The target is an OmpR/PhoB-type domain-containing protein from Actinomycetota. The site combined strands, neighboring loops and part of a helix, presenting arginines alongside prolines and other nonpolar side chains.

Target sequence: MPERAVRLAGTRYRMEVRGQAVVLNDELIPVPPGPIAVLRVLARNPGRVLSCAEIRRAAPNWSAVDDHAIEMAVSRLRRTLQDGNLVQTVMRRGYRLAA

Starting design, a 94-residue minibinder: SELEKLKKKTVEELRKDKKKAEKLFKENGLNTSNFDKAFEAVKKGDLEALNKALDALNIDGEKAYAKGLDEANDAHRKFYFKAMAFYVKYKKLQ

Computed backbone of the complex, before any changes:
Amino acid sequence: MPERAVRLAGTRYRMEVRGQAVVLNDELIPVPPGPIAVLRVLARNPGRVLSCAEIRRAAPNWSAVDDHAIEMAVSRLRRTLQDGNLVQTVMRRGYRLAA
Amino acid sequence: SELEKLKKKTVEELRKDKKKAEKLFKENGLNTSNFDKAFEAVKKGDLEALNKALDALNIDGEKAYAKGLDEANDAHRKFYFKAMAFYVKYKKLQ
Repeated sequence: MPERAVRLAGTRYRMEVRGQAVVLNDELIPVPPGPIAVLRVLARNPGRVLSCAEIRRAAPNWSAVDDHAIEMAVSRLRRTLQDGNLVQTVMRRGYRLAA
Repeated sequence: SELEKLKKKTVEELRKDKKKAEKLFKENGLNTSNFDKAFEAVKKGDLEALNKALDALNIDGEKAYAKGLDEANDAHRKFYFKAMAFYVKYKKLQ
């Protein structure tokens, strides 16, 4: 399936997730391929908690990626987006993109 | 006009990155056609064509990333980001 931009508008933000960039509230932000793949998966399911296993399955080139690498990608996303409330950790369950 | 200045500036900025990315992708057996499609869309100010080319470039870039082709990945990222910057700015000026 072709990878298309994921566009969403939450209560307090608008986001367009592209291949190696995000437009967040009209600001273009470069995001590396690893972290962007995680963000794309979460953005397709806004508000839904996804486990590391679910994230790994949704990103086909990630079958060998361990949970630590996903944790690192989430950490990078938080720093890159400069908003700790967009990508949320749900303890013992996984991660979600705030809706 | 501001739109024509943006096109001309972006075309100049993209030209070198396009050549480098195409060379590296070709050397590694990867598709190169979407760099040209994006470049031509920028020249024409065709946002629909550019949007489609950017999505196709993302797919091409994921293949290079999966193969760990660091130099090709860097060239792709530079081209992609500049083309995205044009897309965002041109869309706002419309």

The binder faced the site with helices 3 and 4. All structures and binding effects here were predicted by a model, and experiments might show something different. Each trial was made on the current lead, the best design up to that point, and compared with it.

## Trial 1: H76->F/V88->L

On binder helix 4, H76 hydrogen-bonded to target Q20, while V88 grazed target V23, D26 and L28. Predicted binding was improved, and both swaps were kept. F76 lay against Q20, L88 lightly touched V23 and L28, and binder R77 gained contacts with target V31 and P32, although binder Y80 lost its contacts. Larger nonpolar side chains may have suited this surface, but neither swap was tested alone.

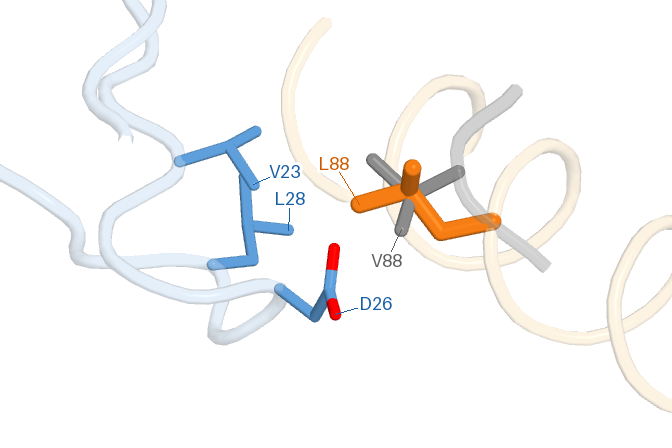
V88->L beside target V23, D26 and L28, with the old side chain gray, the new one orange and target residues blue. Only one of the repeated predictions is pictured each time, with dashes for its possible hydrogen bonds; only those that persist from model to model count as bonds in the text.

## Trial 2: K43->E/R77->N/F81->T

K43, on helix 2, had no lasting target contact. On helix 4, R77 hydrogen-bonded to target Q20 and the V31 backbone and lay against P32 and P33, while F81 met target P30. The combination was predicted to be very harmful and was dropped. The variant could not be placed reliably, perhaps because shorter polar residues left the prolines uncovered.

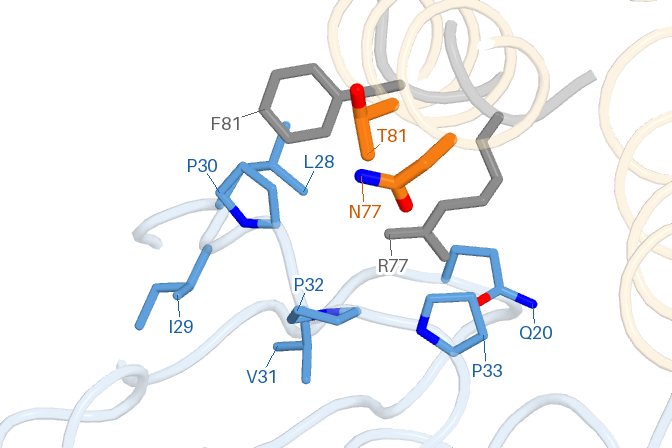
R77->N/F81->T near target Q20 and P30 through P33.

## Trial 3: N58->D

N58, on helix 3, rested against target G19. This swap improved predicted binding and entered the current lead. D58 added a hydrogen bond to the G19 backbone, while binder N51 gained one to target E3 and binder E62 formed a salt bridge with target R4. A negative charge probably suited this arginine-rich region.

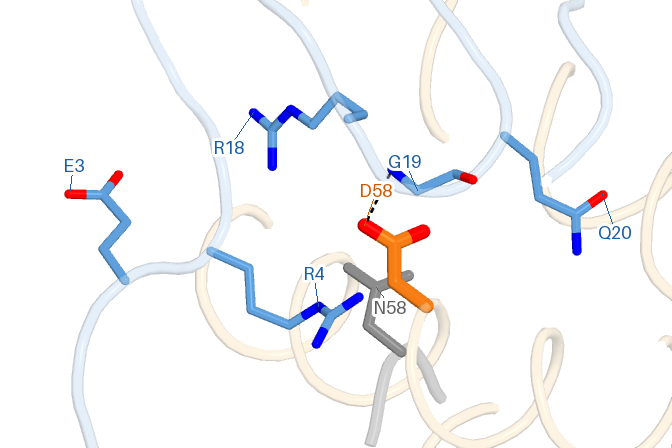
N58->D near target R4, R18 and G19.

## Trial 4: M84->V

M84, on helix 4, lay against target R18 and L28. With valine, predicted binding was reduced, so methionine stayed. V84 still touched L28 but no longer R18, suggesting that spanning both took a longer side chain.

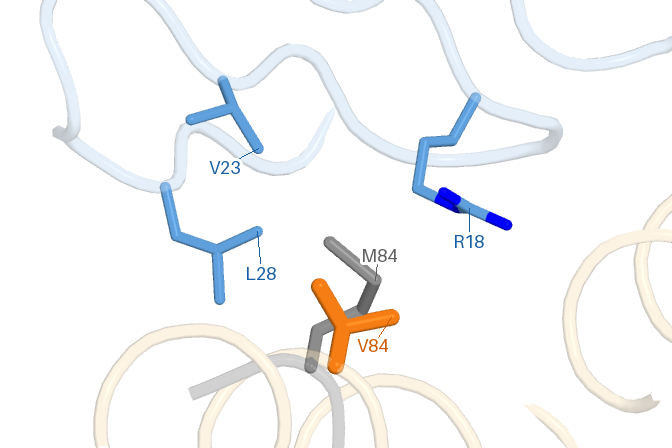
M84->V beside target R18, V23 and L28.

## Trial 5: N51->Q/R77->M

N51, on helix 3, hydrogen-bonded to target E3 and R18, and binder R77 to target Q20. Predicted binding was sharply reduced, and the pair was discarded. Q51 only brushed target R7 and R18, while M77 leaned on target Q20 and P30. The new packing apparently could not replace the lost hydrogen bonds.

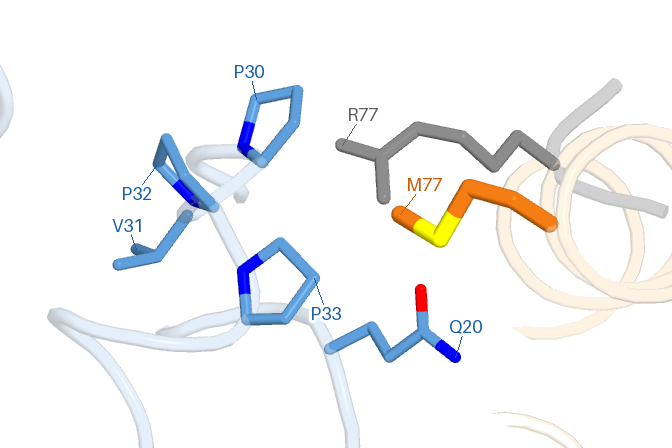
R77->M near target Q20, P30 and V31.

## Trial 6: Y80->R

Y80, on helix 4, sat against target Q20. Arginine was predicted to be very harmful and was not kept. No dependable bound arrangement emerged. Losing the ring and bringing a positive charge near target R18 were both plausible causes.

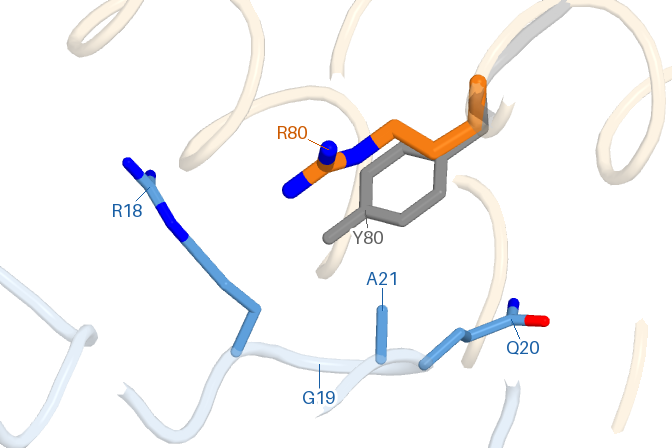
Y80->R overlaid on the earlier design's pose, near target R18, G19 and Q20.

## Trial 7: I59->Q/K67->R/F81->H

On helix 3, I59 touched target R4 and K67 had no regular partner, while F81 on helix 4 contacted target Q20 and P30. Together the swaps reduced predicted binding, leaving the current lead in place. H81 kept P30 and hydrogen-bonded to the Q20 backbone, but neither Q59 nor R67 engaged the target steadily, and binder E62 lost its bridge to R4. A looser hold on R4 may have contributed.

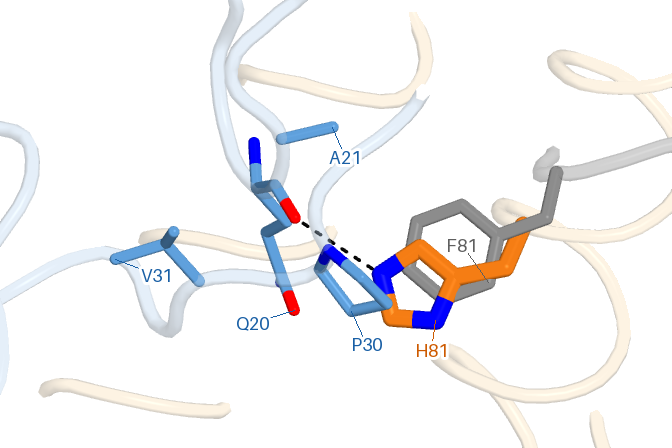
F81->H beside target Q20 and P30.

## Trial 8: N31->D/D70->T/F81->L

Binder N31, in a loop, and D70, on helix 4, lacked stable target contacts, whereas F81 met target Q20 and P30. The set was predicted to be helpful, and all three swaps were carried forward. L81 retained only P30, D31 and T70 gained no partners, and binder D58 now touched target R4. An aromatic ring thus seemed unnecessary at 81, though the gain could not be assigned to any one swap.

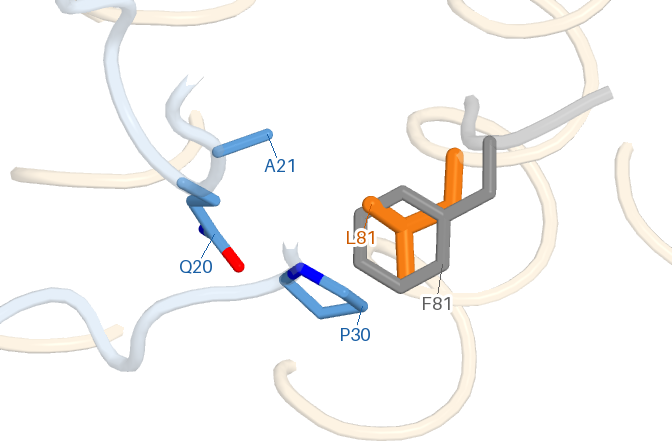
F81->L beside target Q20, A21 and P30.

## Trial 9: L24->I

L24, on helix 1, made no sustained contact with the target. Predicted binding was reduced, and leucine was retained. I24 made none either, yet binder N51 lost its bond to target E3 and binder D55 let go of target R4. The effect may have been indirect, through helix packing.

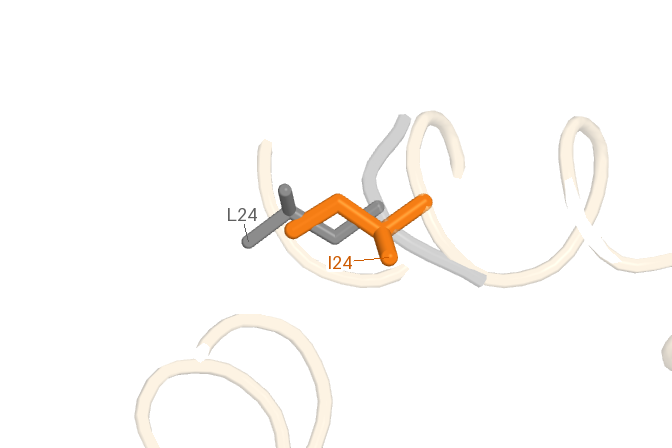
L24->I, with no target residue close enough to draw.

## Trial 10: Y65->W

Y65, on helix 3, covered target P33 and G34. Tryptophan was predicted to be harmful and was set aside. W65 covered the same residues, but contacts from binder N51, D55 and D58 to target E3 or R4 disappeared. The bulkier ring may have nudged the helix.

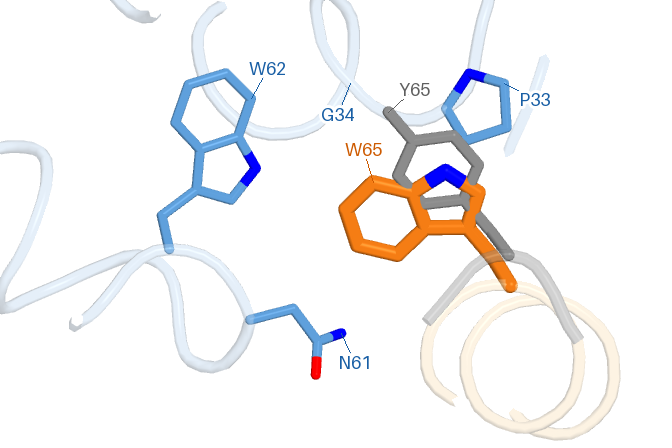
Y65->W near target P33, G34, N61 and W62.

## Trial 11: D55->V/E62->A/F76->H

On helix 3, D55 formed a salt bridge with target R18 and hydrogen-bonded to the R4 backbone, while E62 bridged to target R4 and R40. Binder F76 touched target Q20. A large reduction in predicted binding followed, and none of the swaps was kept. V55 scarcely reached R18, A62 had no steady partner, and H76 hydrogen-bonded to Q20. The lost salt bridges were a likely cause, though not an isolated one.

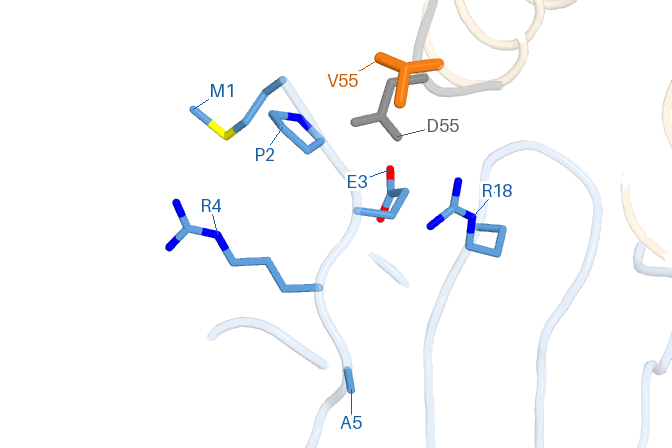
D55->V near target E3, R4 and R18.

## Trial 12: L81->F/M84->E

Binder L81 rested on target P30, and M84 on target R18 and L28. The pair greatly reduced predicted binding and was rejected. The binder's placement became uncertain. Since earlier leads had carried F81, the likelier problem was a charged E84 beside nonpolar L28, despite the nearby arginine.

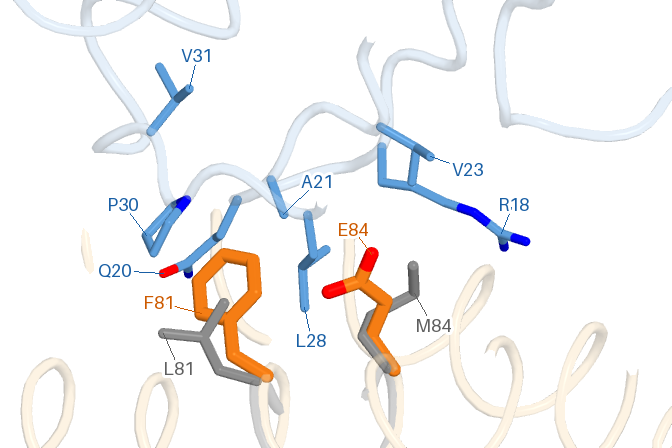
L81->F/M84->E overlaid on the earlier design's pose, near target R18, L28 and P30.

## Trial 13: E62->L

Binder E62 paired with target R4 and R40. Predicted binding was reduced by the swap, so glutamate remained. L62 only skimmed target Q20 and P33, and binder D55 lost hold of R4. A new salt bridge from binder D58 to target R18 apparently did not make up for the missing charge at 62.

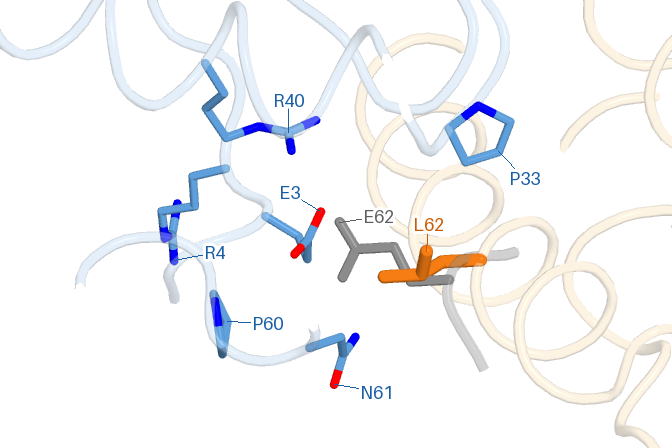
E62->L near target R4, P33 and R40.

## Trial 14: A83->L

A83, on helix 4, had no persistent target contact. Leucine was predicted to be helpful and joined the current lead. L83 had no such contact either, and binder D58 stopped touching target R4, so the contacts did not explain the gain.

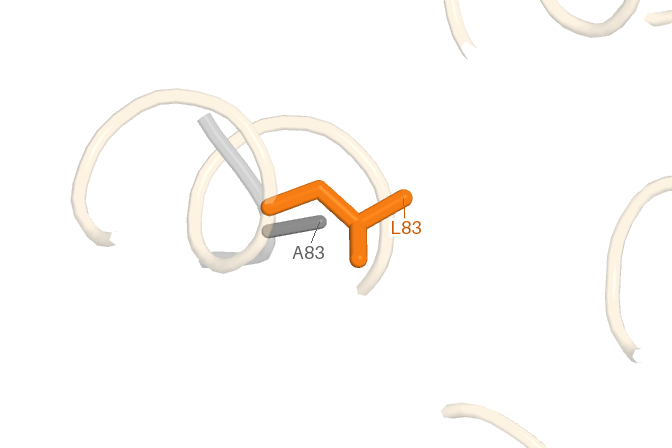
A83->L, with no target residue near enough to show.

## Trial 15: G61->S

G61, on helix 3, made only glancing contact with target Q20. Serine reduced predicted binding and was not adopted. This was despite new hydrogen bonds from S61 to Q20 and from binder R77 to the target V31 backbone. Crowding or the cost of burying a hydroxyl was possible, but the contacts gave no clear reason.

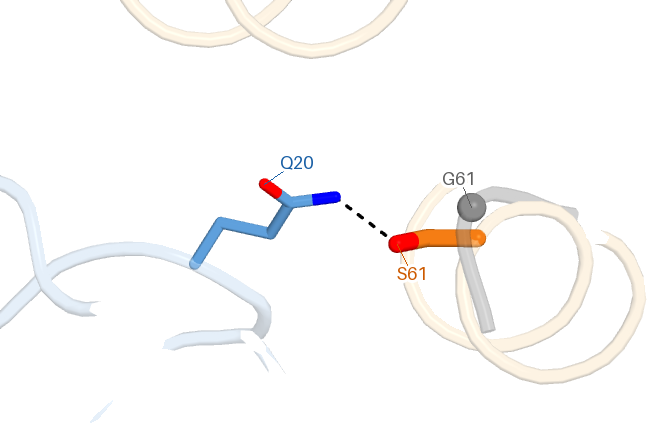
G61->S beside target Q20.

## Trial 16: E62->M/A66->L/R77->H

Binder E62 bridged to target R4 and R40, A66 on helix 3 had no steady partner, and R77 hydrogen-bonded to target Q20. These swaps were predicted to be very harmful, and the current lead stood. M62 settled against target P33, L66 found no partner, and H77 still bonded to Q20. As in trials 11 and 13, removing the acid at 62 probably contributed.

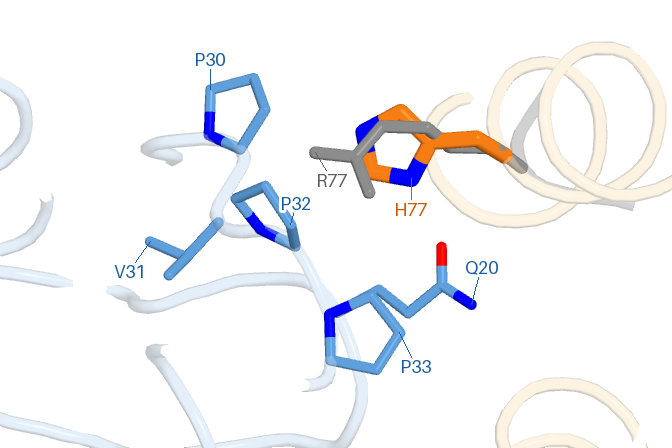
R77->H near target Q20 and P30 through P33.

## The final design

The best design came from trial 14 and carried N31->D/N58->D/D70->T/H76->F/F81->L/A83->L/V88->L. Its predicted binding was greatly improved over the start, and its interface was modelled with confidence.

Final sequence: SELEKLKKKTVEELRKDKKKAEKLFKENGLDTSNFDKAFEAVKKGDLEALNKALDALDIDGEKAYAKGLTEANDAFRKFYLKLMAFYLKYKKLQ

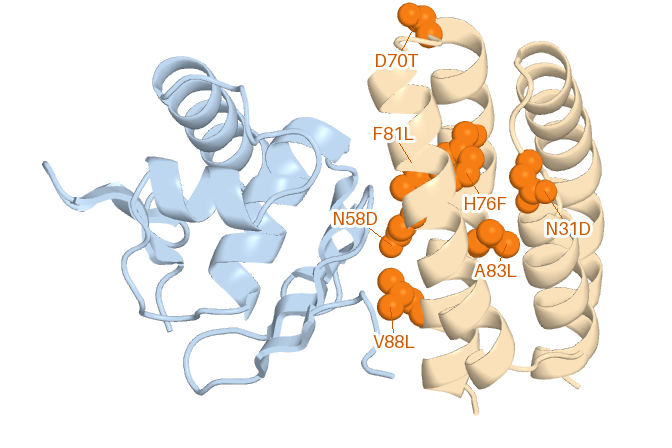
The final complex, with the target pale blue, the binder pale orange and side chains that differ from the start as orange spheres.

## What this target wants

On binder helix 3, the predictions favored acids facing the target's arginine-rich region: D55 at R4 and R18, E62 at R4 and R40, and D58 at the G19 backbone. Single swaps supported the acids at 58 and 62. Around them, the best design kept N51 hydrogen-bonded to target E3 and R18, and I59 against target R4. Glycine was preferred to serine at 61, and tyrosine to tryptophan at 65.

On helix 4, they favored a largely nonpolar face: F76 and Y80 on target Q20, L81 on target P30, a long M84 across target R18 and L28, and L88 on target V23 and L28. Binder R77 supplied a hydrogen bond to Q20, and every variant replacing it fared far worse, though always with other swaps present.

The predictions argued against removing the acids, putting arginine at 80, shortening 84 and, less certainly, placing polar residues at 81 or a charge at 84. An extra hydrogen bond was no guarantee of better predicted binding, and positions without steady target contacts, such as binder 24 and 83, still mattered.